Researcher: The surface this antibody Fv covers on its target, a DUF3568 family protein from Lentisphaerota, spans two helical stretches and nearby loops, mixing charged and hydrophobic side chains.

The target is: MYKRGFISQFALLSSLFFLSACVSKTGAPSHNVSNERFLLGSYSAILASNLFDTDKAIRATAARAKLVEEVRRNKYNNIEYVYRDFYDNKVFFKVWETEDKQSRIEIKVGKLGDKRSSQELLIAIDEELRASGR

The starting design is: VH: QVQLQESGPGLVAPSQSLSITCTVSGFSLTFEIDNWVRQPPGKGLEWLGMIAYKGGGAYNSALKSRLSISKDNSKSQVFLKMNSLHTDDTARYYCARHTVSNKEYWGQGTTVTVSS VL: DIVLTQSPASLSASVGETVTITCRASGNVKETLAWYQQKQGKSPQLLVYYTDSLDDGVPSRFSGSGSGTQYSLKINSLQPDDFGSYYCQHEYGALGTFGGGTKLEIK

Here is the predicted structure of the unmutated complex.
Amino acid sequence: MYKRGFISQFALLSSLFFLSACVSKTGAPSHNVSNERFLLGSYSAILASNLFDTDKAIRATAARAKLVEEVRRNKYNNIEYVYRDFYDNKVFFKVWETEDKQSRIEIKVGKLGDKRSSQELLIAIDEELRASGR
Amino acid sequence: QVQLQESGPGLVAPSQSLSITCTVSGFSLTFEIDNWVRQPPGKGLEWLGMIAYKGGGAYNSALKSRLSISKDNSKSQVFLKMNSLHTDDTARYYCARHTVSNKEYWGQGTTVTVSS
Amino acid sequence: DIVLTQSPASLSASVGETVTITCRASGNVKETLAWYQQKQGKSPQLLVYYTDSLDDGVPSRFSGSGSGTQYSLKINSLQPDDFGSYYCQHEYGALGTFGGGTKLEIK
Repeated sequence: MYKRGFISQFALLSSLFFLSACVSKTGAPSHNVSNERFLLGSYSAILASNLFDTDKAIRATAARAKLVEEVRRNKYNNIEYVYRDFYDNKVFFKVWETEDKQSRIEIKVGKLGDKRSSQELLIAIDEELRASGR
Repeated sequence: QVQLQESGPGLVAPSQSLSITCTVSGFSLTFEIDNWVRQPPGKGLEWLGMIAYKGGGAYNSALKSRLSISKDNSKSQVFLKMNSLHTDDTARYYCARHTVSNKEYWGQGTTVTVSS
Repeated sequence: DIVLTQSPASLSASVGETVTITCRASGNVKETLAWYQQKQGKSPQLLVYYTDSLDDGVPSRFSGSGSGTQYSLKINSLQPDDFGSYYCQHEYGALGTFGGGTKLEIK
């Protein structure tokens, strides 16, 4: 479930986000990515998929991006990931199950955070979820 | 639509250098990876190396001393250079682009023959 | 460097049969194992990535499995279009080593 108040922000980011990746019926591909926020170097959103499916999509996307897994910690209500890219930068993911059994994801590329790179990863995770019917 | 086209010399003498250009049409993303792969006649695929969008890369360790991969994002071109050629370097040379959110794309390859 | 040992090197099978091709790595490749199909005279095509994820448009009769150092590609109910060569590739640590290949021929 995503908040209605962020639909205009999502639509704006979706248009910029999808200029390079894909074409949809009236603009950006529509999957339930909502509540997108970039704050203090971390990019966050809600994905309309459960924690198990989101975890698999993250790991598959990281492999396609040639990220090397350094840490994956499964905690009580979240999973934390640390990957390394070709430039020896860290890529961080964190995912929680929401009350509606969806996933809240945070992405940070590099120590300071890179919005464009985080958006590329989020799009790819969303596309992986849609390709698998999830 | 992403398309890749290799352009190489065709015939090269031993001990000379090989230069192949891969021209890529389409856009680039931060996590795109460009690979070079070769296939000698009747043999399997051999990965040569890769280059990422910002120029970082990795090479097949057996060939590393003779290989250089570079790219020019402003021209949408990726370059393979191999020095000190031997007849064993005769192969079809492919470039391929791997994207995090798109399909993997391969060129048709270009044949390079190393012969006197 | 991680070496991939692919077996068998060649295989004859009939349409409708099920076949399995294996790929063994000399070190742990952390599920970064991919499978490619190459038909005579054509560029390689990705089938499976990250051990068991099918690329877009790949029929569900293809399946990948494995972990650590041992991986397999299974093809159920072979079709005429499935004959050709198959290669495994790992992409662990930014490297991209291929296996030696398996030639799948119609019986």

Modeller: Every structure and binding outcome here is computed, not measured. Binder residues carry HC or LC, for heavy or light chain, and are numbered sequentially along each chain; unlabelled residues are the target's. The baseline is the best design so far.

Researcher: HC His98 lies against Arg64 and hydrogen-bonds to its backbone, while LC Glu91 forms a salt bridge with Lys66. If HC H98D and LC E91F were the only differences, would binding remain the same?

Modeller: Yes, predicted binding stays about level, and neither is kept. HC Asp98 takes over the bridge to Lys66, and LC Phe91 rests against that lysine, so the changes may offset each other.

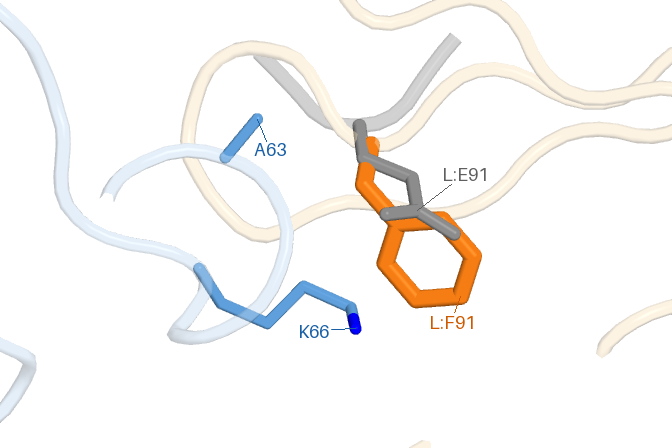
LC E91F near Ala63 and Lys66, with the old side chain gray, the new one orange and target residues blue. Throughout, dashed lines are the polar contacts of just the one model drawn; the discussion ignores those that don't recur across predictions.

Researcher: HC Phe27 has no steady contact; LC Tyr49 touches Arg64 and hydrogen-bonds to Glu128. How do HC F27M and LC Y49M compare with the baseline?

Modeller: They probably match it, and neither is retained. HC Met27 stays uninvolved and LC Met49 only grazes Arg64, but new backbone hydrogen bonds to Arg64 and Lys66 elsewhere may compensate.

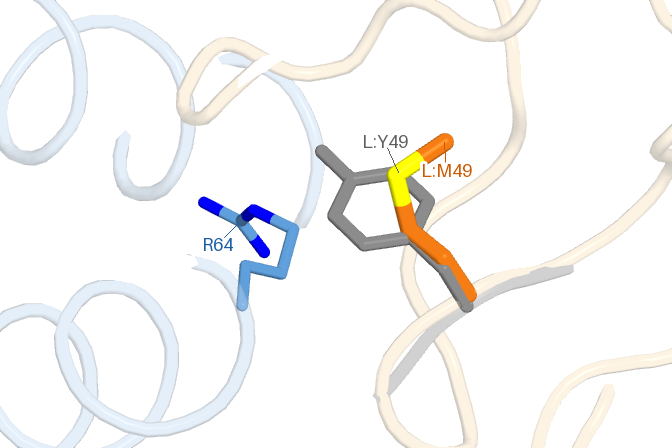
LC Y49M beside Arg64, with the old binder laid onto the new pose.

Researcher: HC Met50 sits against Phe86. Does HC M50N damage binding?

Modeller: It doesn't; predicted binding improves, making this the baseline. HC Asn50 hardly reaches Lys66 or Phe86, but HC Ile33 now meets Ala65 and LC Ala94 meets Lys66. The smaller side chain may let its neighbours settle closer.

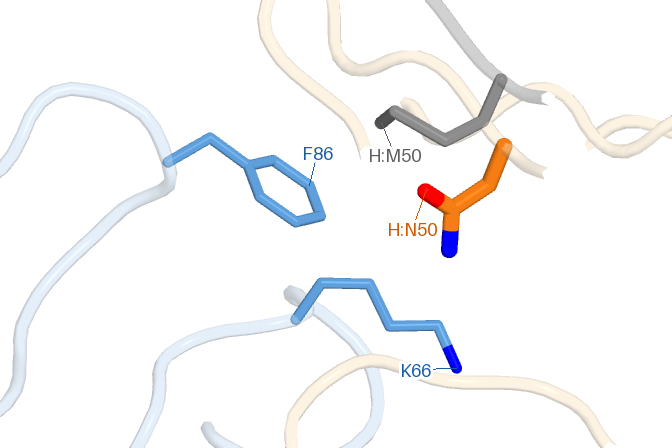
HC M50N beside Lys66 and Phe86.

Researcher: LC Tyr49 touches Arg64 and Glu128, and the backbone of LC Leu95 hydrogen-bonds to Lys66. Would binding remain the same with LC Y49P and LC L95G?

Modeller: No, it is predicted to decrease, so both are dropped. LC Gly95 keeps the backbone bond, but LC Pro49 scarcely reaches Arg64, and LC Tyr50 loses Lys56 and its bond to Arg59. Proline may distort that region, though the glycine could also contribute.

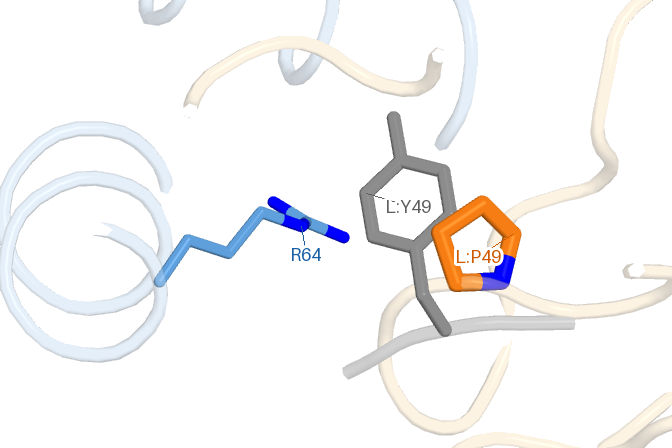
LC Y49P near Arg64, with the old binder superposed on the new pose.

Researcher: HC Thr30 hydrogen-bonds to Glu120 through side chain and backbone, and the HC Gly56 backbone bonds to Tyr87. How do HC T30S and HC G56I fare?

Modeller: They probably underperform by a wide margin, and the baseline stands. No reliable binding arrangement emerges. Isoleucine may not fit where glycine approaches Tyr87, but the two substitutions aren't separated.

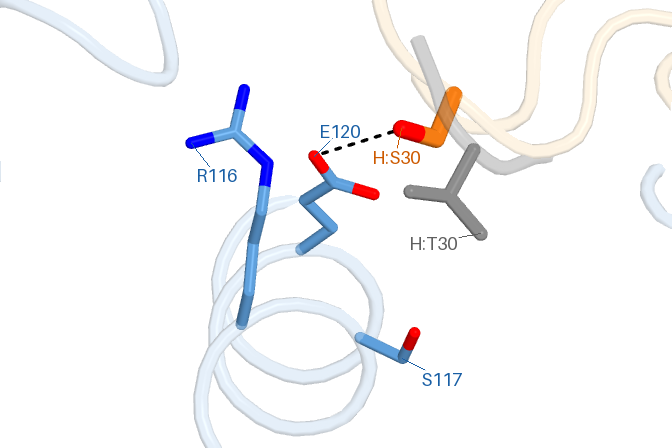
HC T30S near Arg116, Ser117 and Glu120.

Researcher: HC Tyr53 has no lasting contact, and HC His98 still engages Arg64. Do HC Y53R and HC H98D damage binding?

Modeller: They don't; predicted binding improves greatly, and both enter the baseline. HC Arg53 makes no steady contact, while HC Asp98 forms a salt bridge with Arg64, which HC Val100 now also touches. Earlier, this aspartate only replaced the LC Glu91 bridge; here it adds one. That plausibly helps, though neither substitution is tested alone.

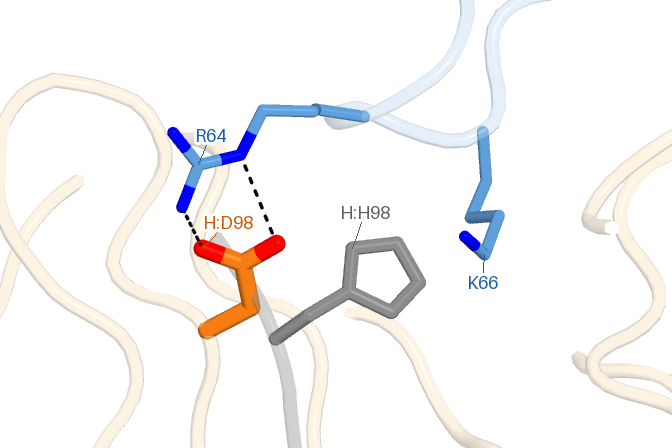
HC H98D beside Arg64 and Lys66.

Researcher: HC Gly55 brushes Phe86 and Tyr87, and HC Asn102 brushes Arg64. Would HC G55F and HC N102W leave binding the same?

Modeller: No, modelled binding falls sharply, and neither stays. HC Phe55 meets Asp85 and Phe86, and HC Trp102 meets Ala60 and Arg64. However, the binder shifts, taking HC Phe31 off Val109 and HC Ala52 off Phe86. The added bulk seems to displace existing contacts.

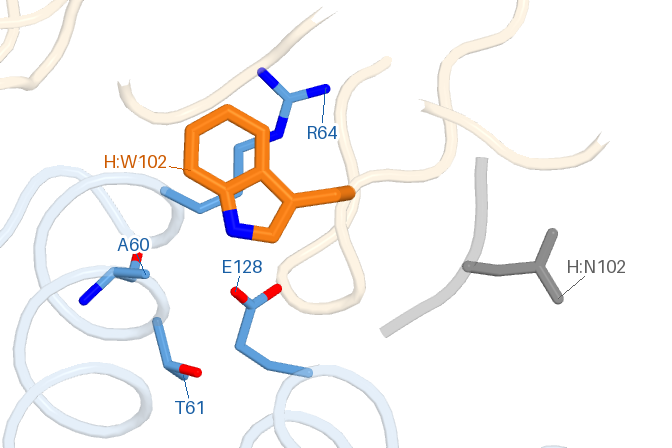
HC N102W near Ala60, Thr61, Arg64 and Glu128, with the old binder laid onto the new pose.

Researcher: HC Asn102 only skims Arg64, and LC Glu91 pairs with Lys66. How do HC N102Y and LC E91Y compare with the baseline?

Modeller: They probably outperform it, and both carry forward. HC Tyr102 lies against Phe18 and Lys25, and its backbone bonds to Arg64. LC Tyr91 gives up the salt bridge and touches Ala63, while LC Asp56 gains a bridge to Arg130. The wider coverage may explain the gain, though credit can't be divided.

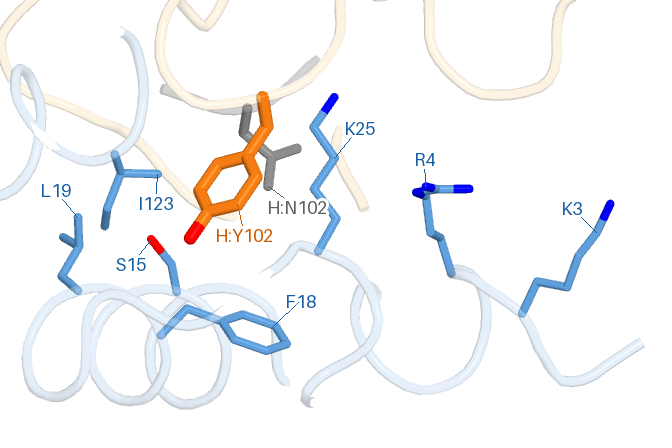
HC N102Y among target residues including Arg4, Phe18, Lys25 and Ile123.

Researcher: Given those contacts of HC Tyr102 with Phe18, Lys25 and Arg64, does HC Y102R damage binding?

Modeller: It does; predicted binding suffers badly, so tyrosine stays. HC Arg102 keeps only the backbone bond to Arg64, the pose moves, and the Arg130 bridge disappears. The ring probably suits Phe18 and the lysine's hydrocarbon stem better than a positive charge does.

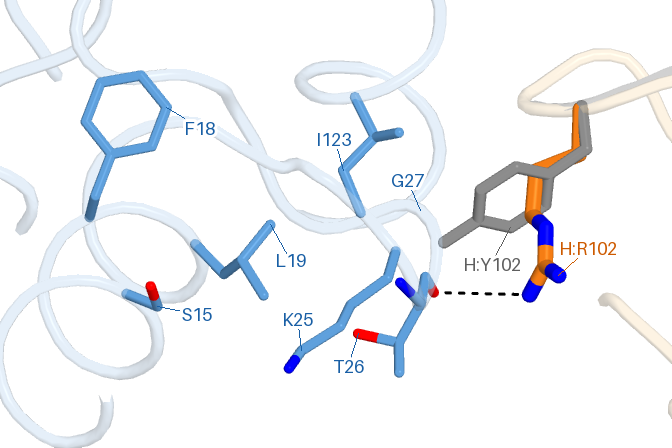
HC Y102R near target residues including Phe18, Leu19 and Lys25.

Researcher: LC Tyr49 now hydrogen-bonds to Glu128 and touches Ala131. Would binding remain the same with LC Y49H alone?

Modeller: Yes, roughly, in the prediction, and the baseline is unchanged. LC His49 preserves the Glu128 bond. Contacts with Ala131 and the Arg130 bridge fade, suggesting this edge is forgiving.

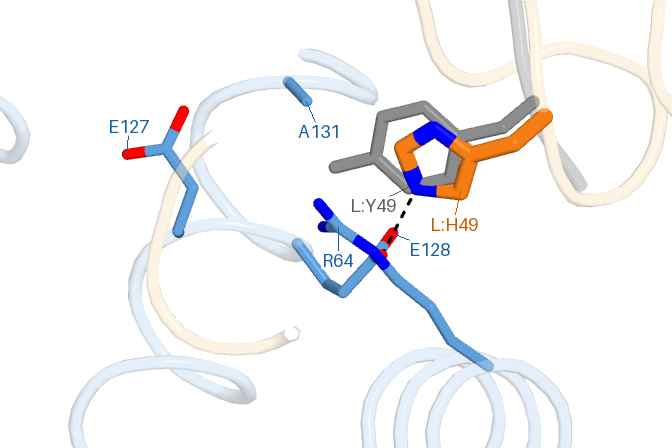
LC Y49H near Arg64, Glu127, Glu128 and Ala131.

Researcher: HC Asp98 pairs with Arg64, and HC Tyr102 touches Phe18, Lys25 and Arg64. How do HC D98W and HC Y102L fare?

Modeller: They probably underperform severely and are discarded. In a shifted pose, HC Trp98 barely reaches Arg64, HC Leu102 moves to Glu127, and HC Val100 loses Arg64. Removing either the charge or the ring could be responsible.

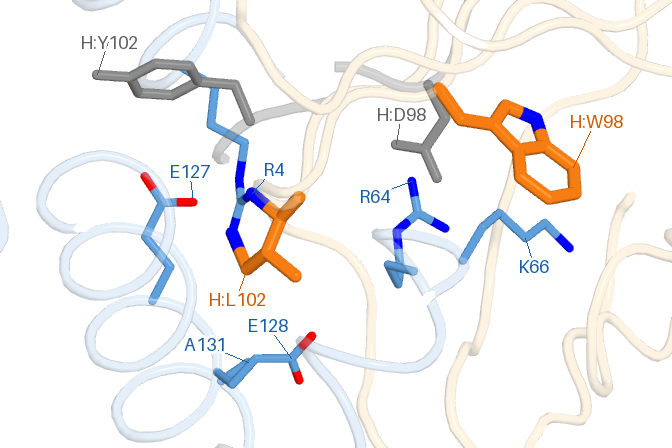
HC D98W and HC Y102L near target residues including Arg64, Lys66 and Glu127, with the old binder laid onto the new pose.

Researcher: HC Phe31 nestles against Ala65, Val109, Ser117 and Leu121; HC Val100 touches Ala65 and Arg64, bonding to the latter through its backbone. Do HC F31A and HC V100I damage binding?

Modeller: They do; predicted binding suffers heavily, and neither is kept. The variant has no dependable pose. Alanine presumably leaves a largely hydrophobic patch unfilled, though isoleucine might also crowd Ala65.

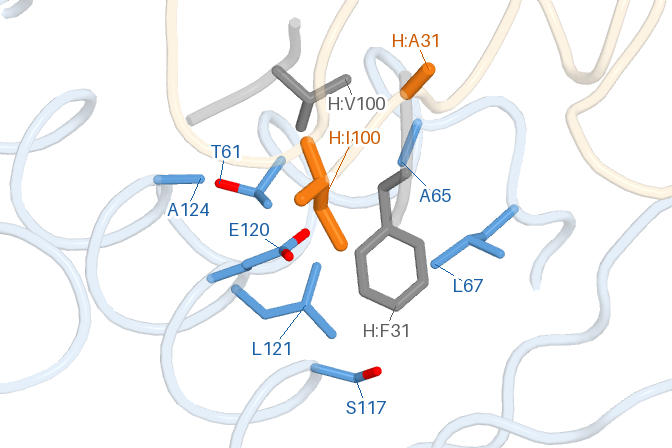
HC F31A and HC V100I near target residues including Ala65, Ser117 and Leu121, with the variant laid onto the earlier pose.

Researcher: HC Leu29 rests on Glu120. Would binding remain the same with only HC L29G?

Modeller: No, it is expected to drop steeply, so leucine stays. HC Gly29 hardly touches Glu120, HC Ser101 loses its bond to that residue's backbone, and packing around Arg64 loosens. Leucine may brace its loop as well as touch the target.

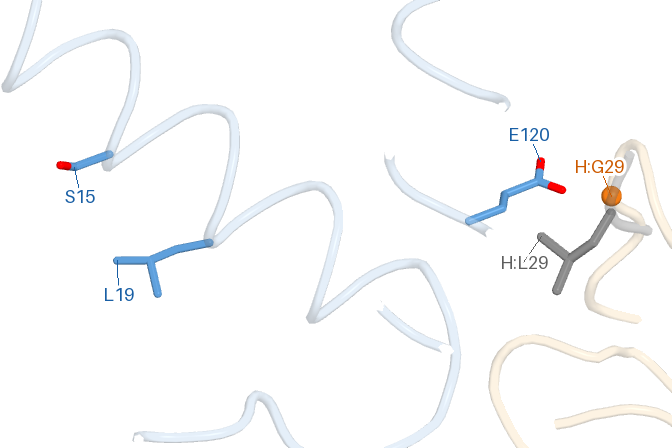
HC L29G near Ser15, Leu19 and Glu120.

Researcher: HC Leu29 lies on Glu120, and LC Asp56 bridges to Arg4 and Arg130. How do HC L29N and LC D56Q compare with the baseline?

Modeller: They probably underperform it and are left out. HC Asn29 still touches Glu120, but LC Gln56 has no steady partner, and the pose shifts. Either lost charge pairing or lost leucine support could explain it.

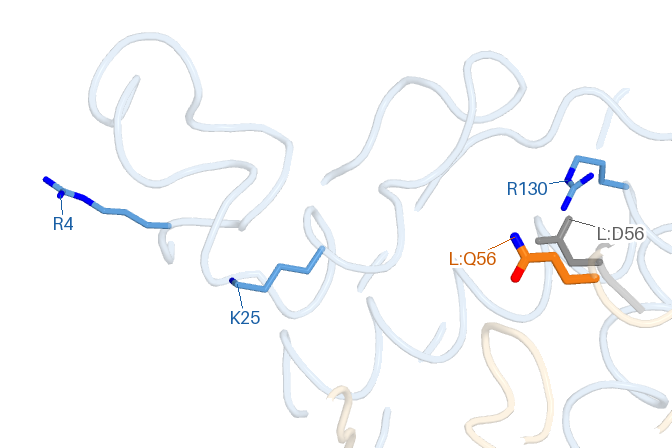
LC D56Q near Arg4, Lys25 and Arg130.

Researcher: Which design is best overall?

Modeller: The one carrying HC M50N, HC Y53R, HC H98D, HC N102Y and LC E91Y. It is predicted to bind far better than the start, with a confidently modelled interface.

Its sequence is: VH: QVQLQESGPGLVAPSQSLSITCTVSGFSLTFEIDNWVRQPPGKGLEWLGNIARKGGGAYNSALKSRLSISKDNSKSQVFLKMNSLHTDDTARYYCARDTVSYKEYWGQGTTVTVSS VL: DIVLTQSPASLSASVGETVTITCRASGNVKETLAWYQQKQGKSPQLLVYYTDSLDDGVPSRFSGSGSGTQYSLKINSLQPDDFGSYYCQHYYGALGTFGGGTKLEIK

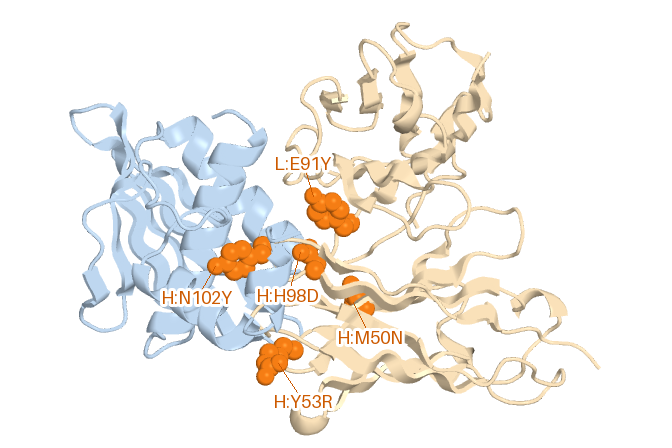
The final complex, with the target pale blue, the binder pale orange and side chains that differ from the start as orange spheres.

Researcher: What does this target want from a binder?

Modeller: The predictions favor leucine at HC 29 against Glu120, tyrosine at HC 102 against Phe18 and Lys25, and asparagine over methionine at HC 50. Single substitutions support those three.

Paired substitutions, less decisively, favor an acid at HC 98 for Arg64, another at LC 56 for Arg4 and Arg130, and tyrosine at LC 91 by Ala63. They also support keeping HC Phe31 in its hydrophobic patch, HC Thr30 bonded to Glu120, and compact HC Val100 by Ala65. LC 49 appears to tolerate histidine or methionine.

The clearest things to avoid are glycine at HC 29 and arginine at HC 102. Bulk at HC 55 or HC 56, tryptophan at HC 98 or HC 102, and proline at LC 49 are also suspect, though each appears only alongside another substitution.